A binder for this site has to cover a patch of aliphatic and aromatic side chains while also accommodating the lysines and histidines around it. Burying the greasy part calls for a close fit, whereas the polar groups need either partners or continued access to water. The target is a type I restriction enzyme HsdR N-terminal domain-containing protein from Flammeovirgaceae, and the binder is a 125-residue nanobody. Nothing here has been made or assayed, so every structure and binding outcome is a computed prediction.

Target sequence: MKLNLPPFDHKLQKREGKIYILDIIRKKYVLLFPEEWVRQHFIHFLLNEDYPKSLIQIEKGHQYNTLKRRTDLVAYSRNGKPFLLVECKAPHIKMNDAVLKQTMAYNQSYNAPFACVTNGVDHIFLSYNTTTKNYDRINQLPVFAKAL

Starting nanobody: QVQLQESGGGLVQPGGSLRLSCAASGFTIDKGTMGWFRQAPGKEREFVAASLSYIDFTNYADSVKGRFTISTDNAKNTVYLQMNSLNSGDTAVYYCAALSRDGPFDESADAWAYWGQGTQVTVSS

Numbering runs sequentially along each chain and follows no antibody scheme. In the starting model, the binder's CDR1 rests Lys31 against target Met1 and His92. In CDR2, Tyr54 lies across target Leu32, Phe33, Pro34 and Trp37, with Ile55 and Phe57 on neighbouring hydrophobic residues. CDR3 stretches from target His92 past Leu31 and Ile19 to Lys14 and Lys18. Each round makes its substitutions in the baseline, the best design so far, and is judged against it.

Round 1, predicted affinity for Y54W, I55A and R101G: a steep decline from the baseline. The nanobody docks differently. Binder Trp54 keeps only target Trp37 from the tyrosine's partners, and Ala55 trades packing on Leu32 and Trp37 for a backbone hydrogen bond to Lys14. In CDR3, Gly101 gives up the arginine's hydrogen bond and packing with target His92. With the whole pose changed, no single substitution can be blamed.

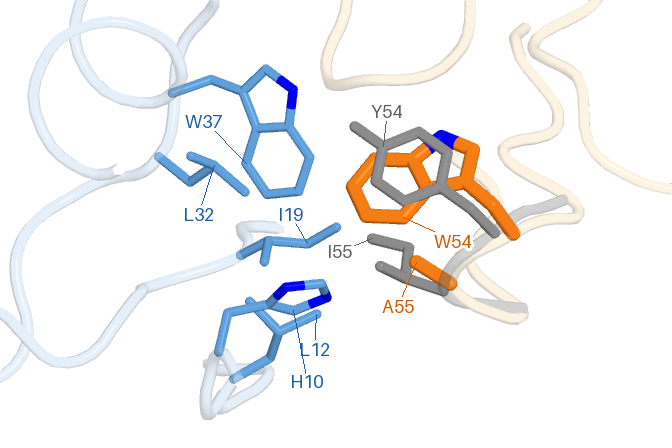
Y54W and I55A near target Leu12, Ile19, Leu32 and Trp37, with the old binder laid onto the new pose, old side chains gray, new ones orange and target residues blue. Only one of the repeated predictions is pictured each time, with dashes for its possible hydrogen bonds; the text goes by what most predictions agree on, which may be fewer bonds.

Round 2, mutant: D30E, Y54D, F57A; predicted classification: strongly affinity-reducing. The model finds no reliable placement, so the new contacts are unknown. Binder Asp30 only grazes target Met1 in the baseline, but Tyr54 covers the hydrophobic patch and Phe57 sits on Leu12 and Ile19. Exchanging those rings for a carboxylate and a methyl group plausibly removes much of what holds CDR2 down.

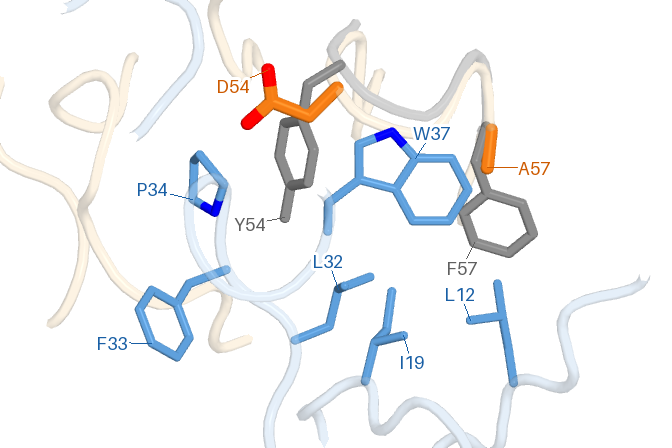
Y54D and F57A laid onto the earlier pose, beside target Leu12, Ile19, Leu32, Phe33, Pro34 and Trp37.

Round 3, computed for R101E and P104N: weaker binding to the target. Binder Glu101 still leans on target His92 but lacks the arginine's hydrogen bond. Asn104 touches target Leu31 and Phe33 as the proline does, though a polar amide is probably a poorer match for them and leaves CDR3 more flexible. Either change could account for the loss.

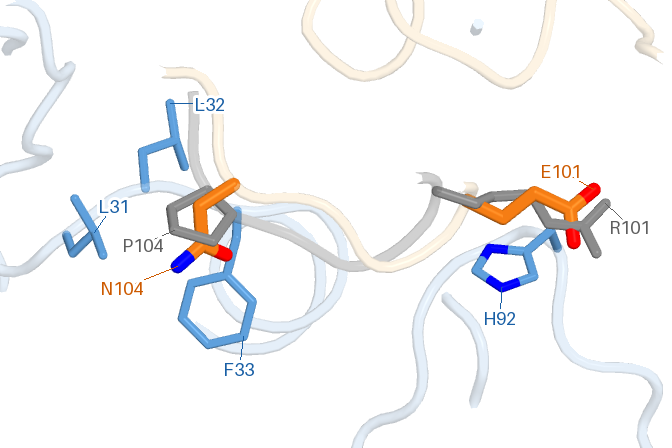
P104N and R101E with target Leu31, Leu32, Phe33 and His92.

In round 4, with Y54L, R101H and D102L, the binder is expected to bind far less tightly. No trustworthy pose emerges. In the baseline, binder Arg101 and Asp102 both hydrogen-bond to target His92, and leucine's side chain cannot take over that role at 102. Losing it together with the broad ring of Tyr54 may weaken both sides of the interface at once.

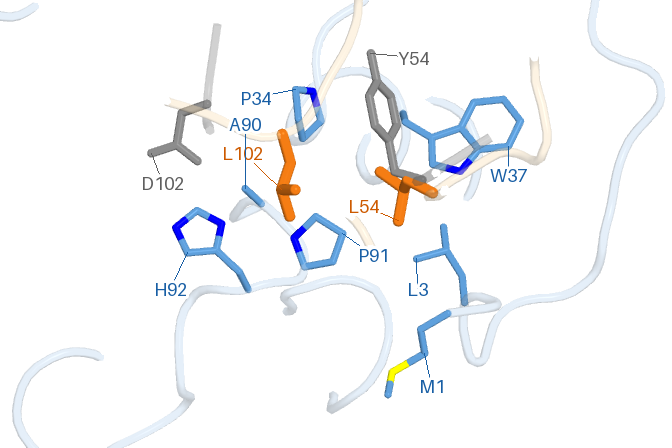
Y54L and D102L laid onto the earlier pose, near target Pro34, Trp37, Pro91 and His92.

Carrying K31T and E107D in round 5, the modelled complex appears more stable than the baseline. Binder Thr31 retains target Met1 but no longer reaches His92. Asp107 keeps the packing and backbone hydrogen bond with target Gly17, while the glutamate's salt bridge to Lys14 disappears. The contacts do not explain the gain, since they only thin out. Both substitutions enter the baseline.

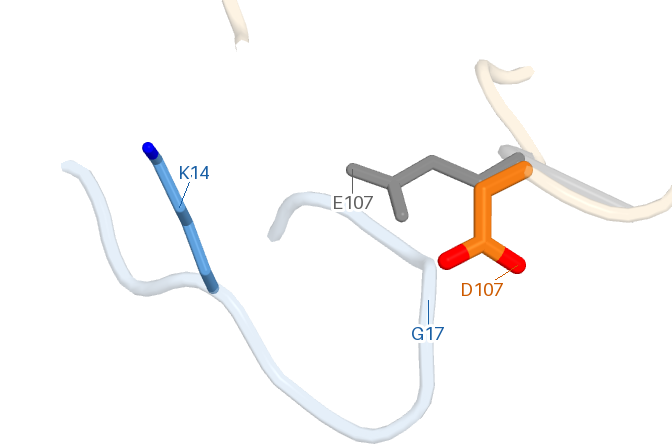
E107D beside target Lys14 and Gly17.

Round 6 brings D30Y, F57L and G103N, a set I'd call a heavy loser for predicted binding. The model cannot place this variant with confidence. In the baseline, binder Asp30 just brushes target Met1, Gly103 skims Phe33 and Pro34, and Phe57 lies on Leu12 and Ile19. The smaller leucine may cover that pair poorly, or the new bulk at 30 or 103 may interfere.

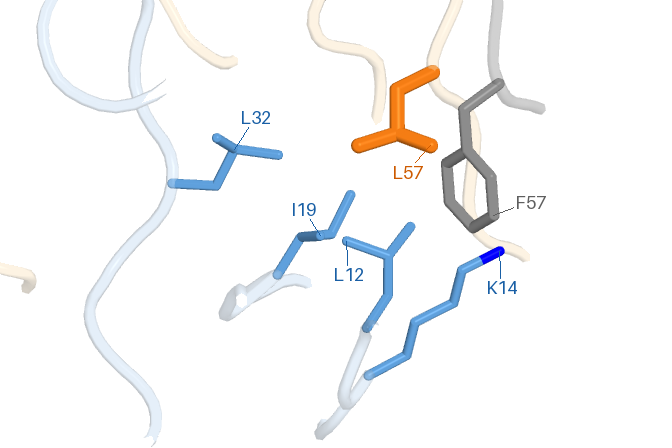
F57L among target Leu12, Lys14, Ile19 and Leu32.

Round 7, predicted affinity for D30E, Y54W and I55A: an improvement over the baseline. The longer binder Glu30 now rests on target Met1, and Thr31 picks up His92. Trp54 preserves the tyrosine's packing on target Leu32, Phe33, Pro34 and Trp37, along with the backbone hydrogen bond to Trp37. Ala55 still touches Trp37, and its small size may make room for the indole next door. All three are carried forward. The same CDR2 pair fares badly in round 1, so its effect seems to depend on context, perhaps on avoiding Gly101.

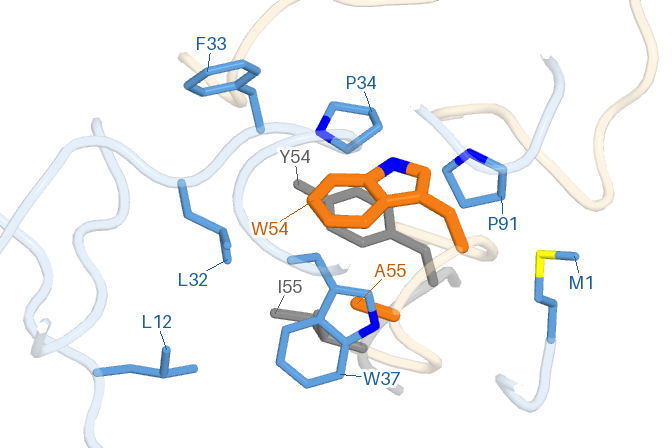
Y54W and I55A against target Leu32, Phe33, Pro34 and Trp37.

Round 8, mutant: D56W, P104Q, F105L; predicted classification: strongly affinity-reducing. The pose slides. Binder Gln104 leaves target Leu31 to hydrogen-bond with Glu35, and Leu105 moves from Ile19 to Lys68. Trp56, like the aspartate, hardly reaches target Met1. Binder Phe47 and Leu52 find new packing, but the backbone hydrogen bonds from Ser53 to target Met1 and from Trp54 to Trp37 are lost, apparently a poor exchange.

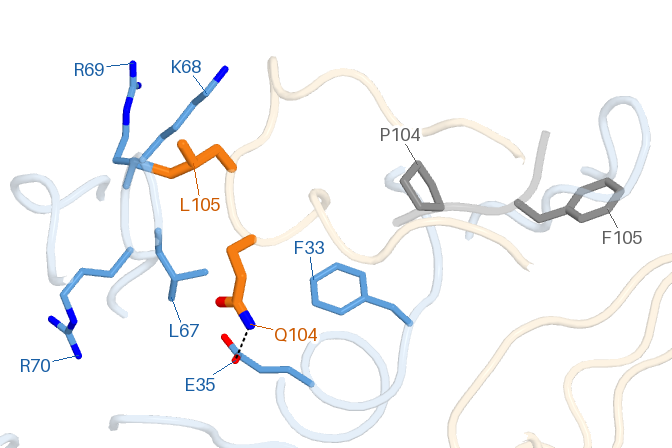
P104Q and F105L near target Phe33, Glu35, Lys68 and Arg70, with the old binder laid onto the new pose.

Round 9, computed for A55L and F105V: much weaker binding to the target. Binder Leu55 adds target Leu32 to the alanine's contact with Trp37, and Val105 stays on Ile19, so the contacts alone give no reason for the drop. Valine may cover Ile19 less fully than a phenyl ring, or leucine may crowd binder Trp54.

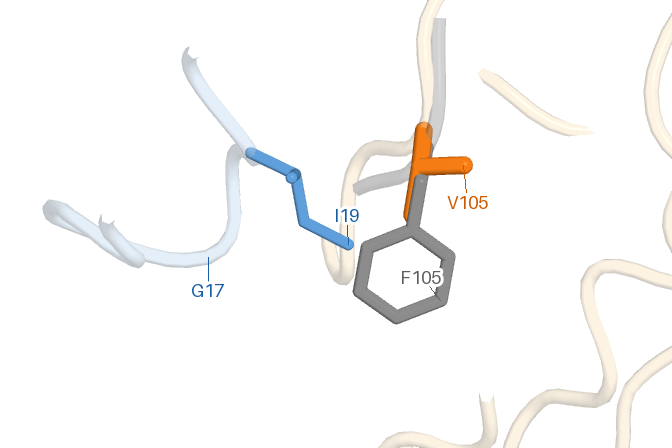
F105V next to target Gly17 and Ile19.

In round 10, with D56F and D106T, the binder is expected to bind less tightly. Binder Phe56 settles on target Met1 and Lys2, where the aspartate makes only a glancing contact. In CDR3, Thr106 forfeits the aspartate's packing and salt bridge with target Lys18. The lost charge pair seems to outweigh the added hydrophobic contact, though neither is tested alone.

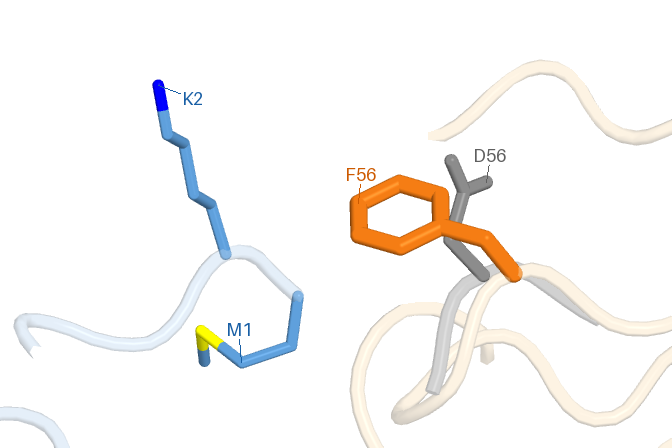
D56F beside target Met1 and Lys2.

Carrying W54Y and G103L in round 11, the modelled complex appears about as stable as the baseline. Binder Tyr54 reproduces the tryptophan's packing and its backbone hydrogen bond to target Trp37. Leu103 remains as marginal to target Phe33 and Pro34 as the glycine. Either large aromatic seems able to serve at 54, and the baseline keeps Trp54 and Gly103.

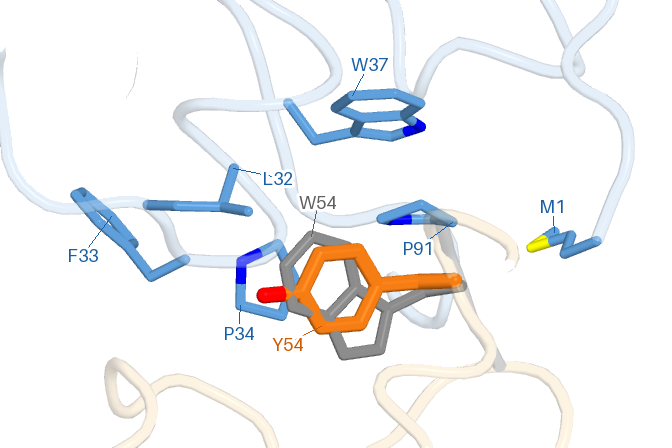
W54Y against target Leu32, Phe33, Pro34 and Trp37.

Round 12 brings W54F and P104R, which I'd call a heavy loser for predicted binding. Binder Phe54 covers the same patch but lacks the backbone hydrogen bond to target Trp37. Arg104 abandons target Leu31 for a salt bridge with Glu35, which also brings it near the like charge of Arg70. The pose shifts, separating binder Thr31 from target Met1 and Arg101 from His92. As in round 8, a long polar residue at 104 may be drawing CDR3 out of position.

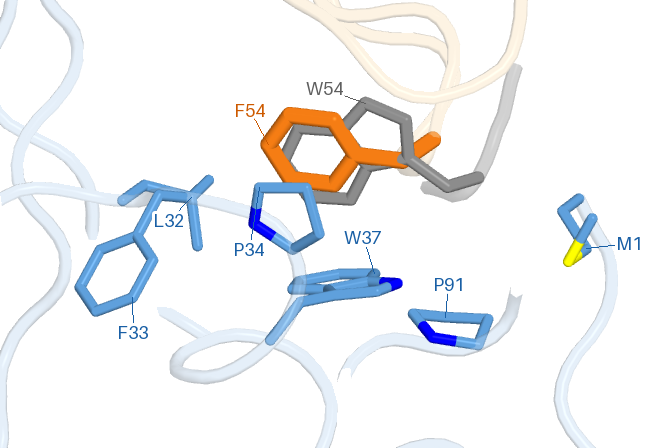
W54F with target Met1, Leu32, Phe33, Pro34 and Trp37.

Round 13, predicted affinity for W54L and R101L: a steep decline from the baseline. Binder Leu54 keeps target Pro34, Trp37 and the backbone hydrogen bond, but exchanges Leu32 and Phe33 for Met1 and Pro91. Leu101 rests on target His92 as the arginine does, while Thr31 loses that contact. Uncovering Leu32 and Phe33 is a plausible cost, suggesting that hydrophobicity without a broad ring is insufficient at 54.

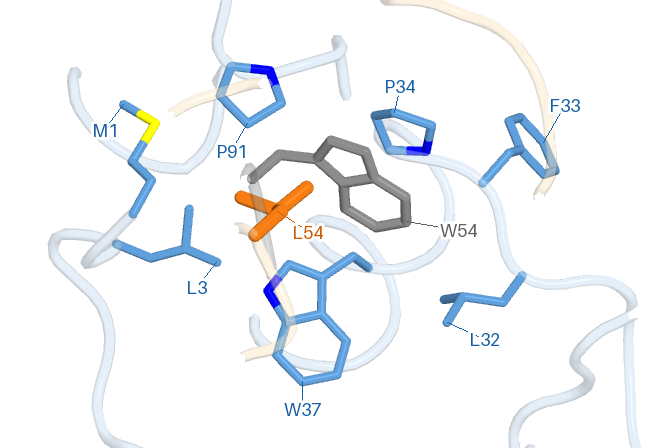
W54L among target Met1, Leu32, Phe33, Pro34, Trp37 and Pro91.

Round 14, mutant: F57Y, N59Y; predicted classification: roughly affinity-neutral. Binder Phe57 by now lies against target His10, Leu12, Leu32 and Trp37, whereas Tyr57 sits on Leu12 and Ile19. Tyr59 replaces the asparagine's hydrogen bond to target Lys14 with packing on that residue. The exchanges seem to balance, and neither is kept.

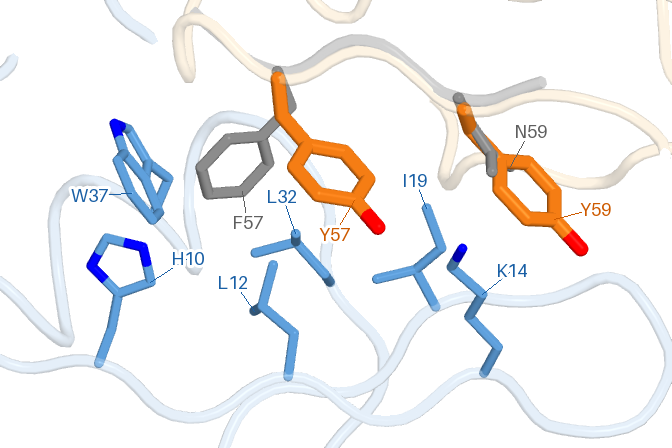
F57Y and N59Y near target His10, Leu12, Lys14, Ile19, Leu32 and Trp37.

Round 15, computed for S53I and F105L: weaker binding to the target. Binder Ile53 retains the serine's main-chain hydrogen bond with target Met1, and Leu105 remains on Ile19. Unchanged partners leave the loss unexplained, although this is another setback that involves a smaller side chain at 105.

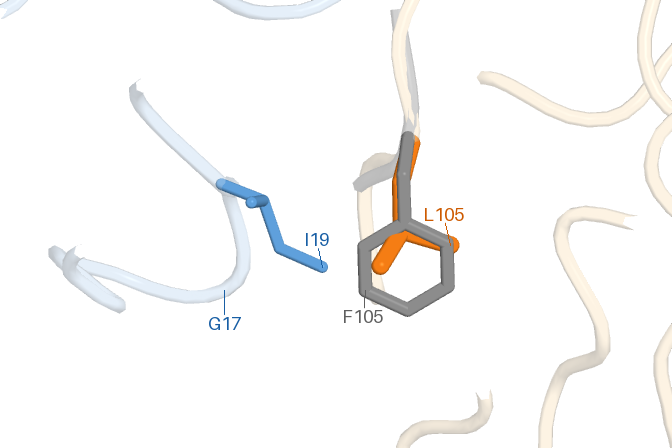
F105L beside target Gly17 and Ile19.

In round 16, with N59Q and R101P, the binder is expected to bind more tightly. Binder Gln59 gives up the hydrogen bond to target Lys14 and lies on Ile19. Lys14 now forms a salt bridge with binder Asp107 and is no longer close to the like-charged binder Lys65. Pro101 maintains the packing on target His92 and may stiffen CDR3, while Thr31 gains target Pro91. Better charge pairing and a firmer loop could both contribute, and both substitutions join the baseline.

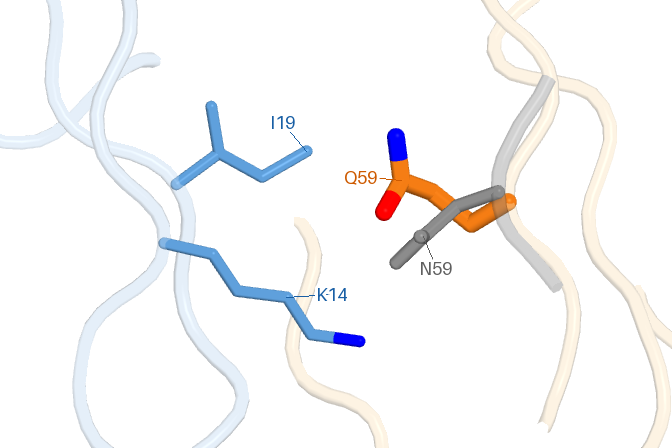
N59Q with target Lys14 and Ile19.

Carrying E30Y, D102N and F105A in round 17, the modelled complex appears far less stable than the baseline. Binder Tyr30 stays on target Met1, but Asn102 loses the aspartate's hydrogen bond and packing with His92. Ala105 leaves target Ile19 and finds no lasting partner. The pose shifts, and binder Thr31 and Ser53 come away from Met1, consistent with CDR3 losing its hold at both ends.

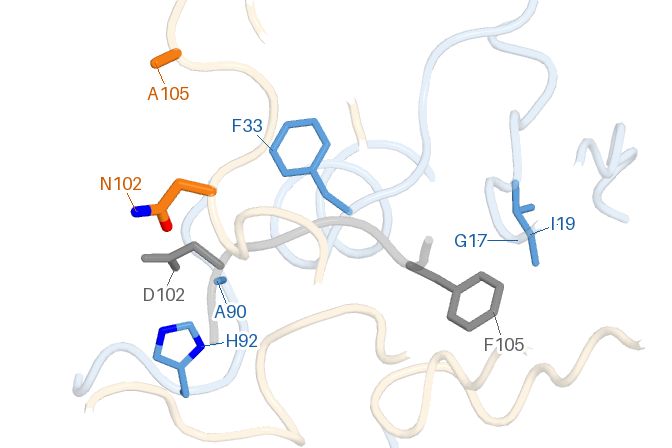
D102N and F105A near target Gly17, Ile19, Phe33 and His92.

The best design overall is the one from round 16, carrying D30E, K31T, Y54W, I55A, N59Q, R101P and E107D. It is predicted to bind far better than the starting nanobody, and its interface is modelled with confidence.

Final nanobody: QVQLQESGGGLVQPGGSLRLSCAASGFTIETGTMGWFRQAPGKEREFVAASLSWADFTQYADSVKGRFTISTDNAKNTVYLQMNSLNSGDTAVYYCAALSPDGPFDDSADAWAYWGQGTQVTVSS

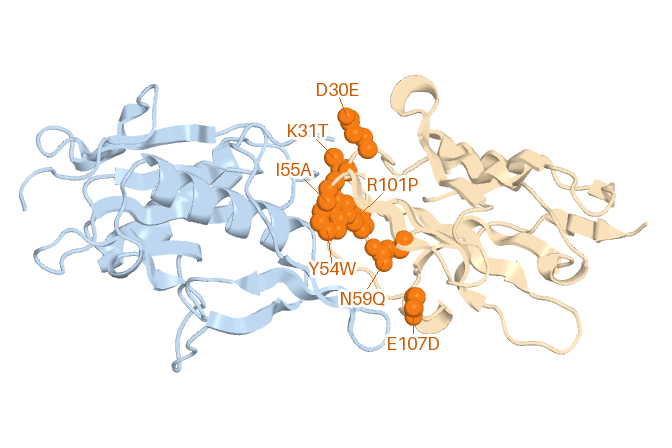
The whole final complex, with the target pale blue, the binder pale orange and side chains that differ from the start as orange spheres.

For this target, the predictions favor an interface built around a large aromatic at binder position 54, tryptophan or tyrosine, spanning target Leu32, Phe33, Pro34 and Trp37 and keeping the backbone hydrogen bond to Trp37. Beside it they favor a small residue at 55 and an aromatic at 57 against target Leu12. In CDR3, they favor proline at 104 on target Leu31 and Phe33, and phenylalanine at 105 on Ile19, which binder Gln59 also covers.

Around that core, the preferred designs place carboxylates at 102, 106 and 107 to meet target His92, Lys18 and Lys14, respectively. Position 101 needs no positive charge, since proline serves against His92. Binder Glu30, Thr31, Asp56 and the backbone of Ser53 gather around target Met1.

The changes to avoid are aliphatic or charged residues at 54, loss of the ring at 57 or 105, polar replacements for Pro104, and removal of the acids at 102 or 106. Because every substitution is tried in combination, these preferences are inferences from recurring patterns, and some rest on a single round.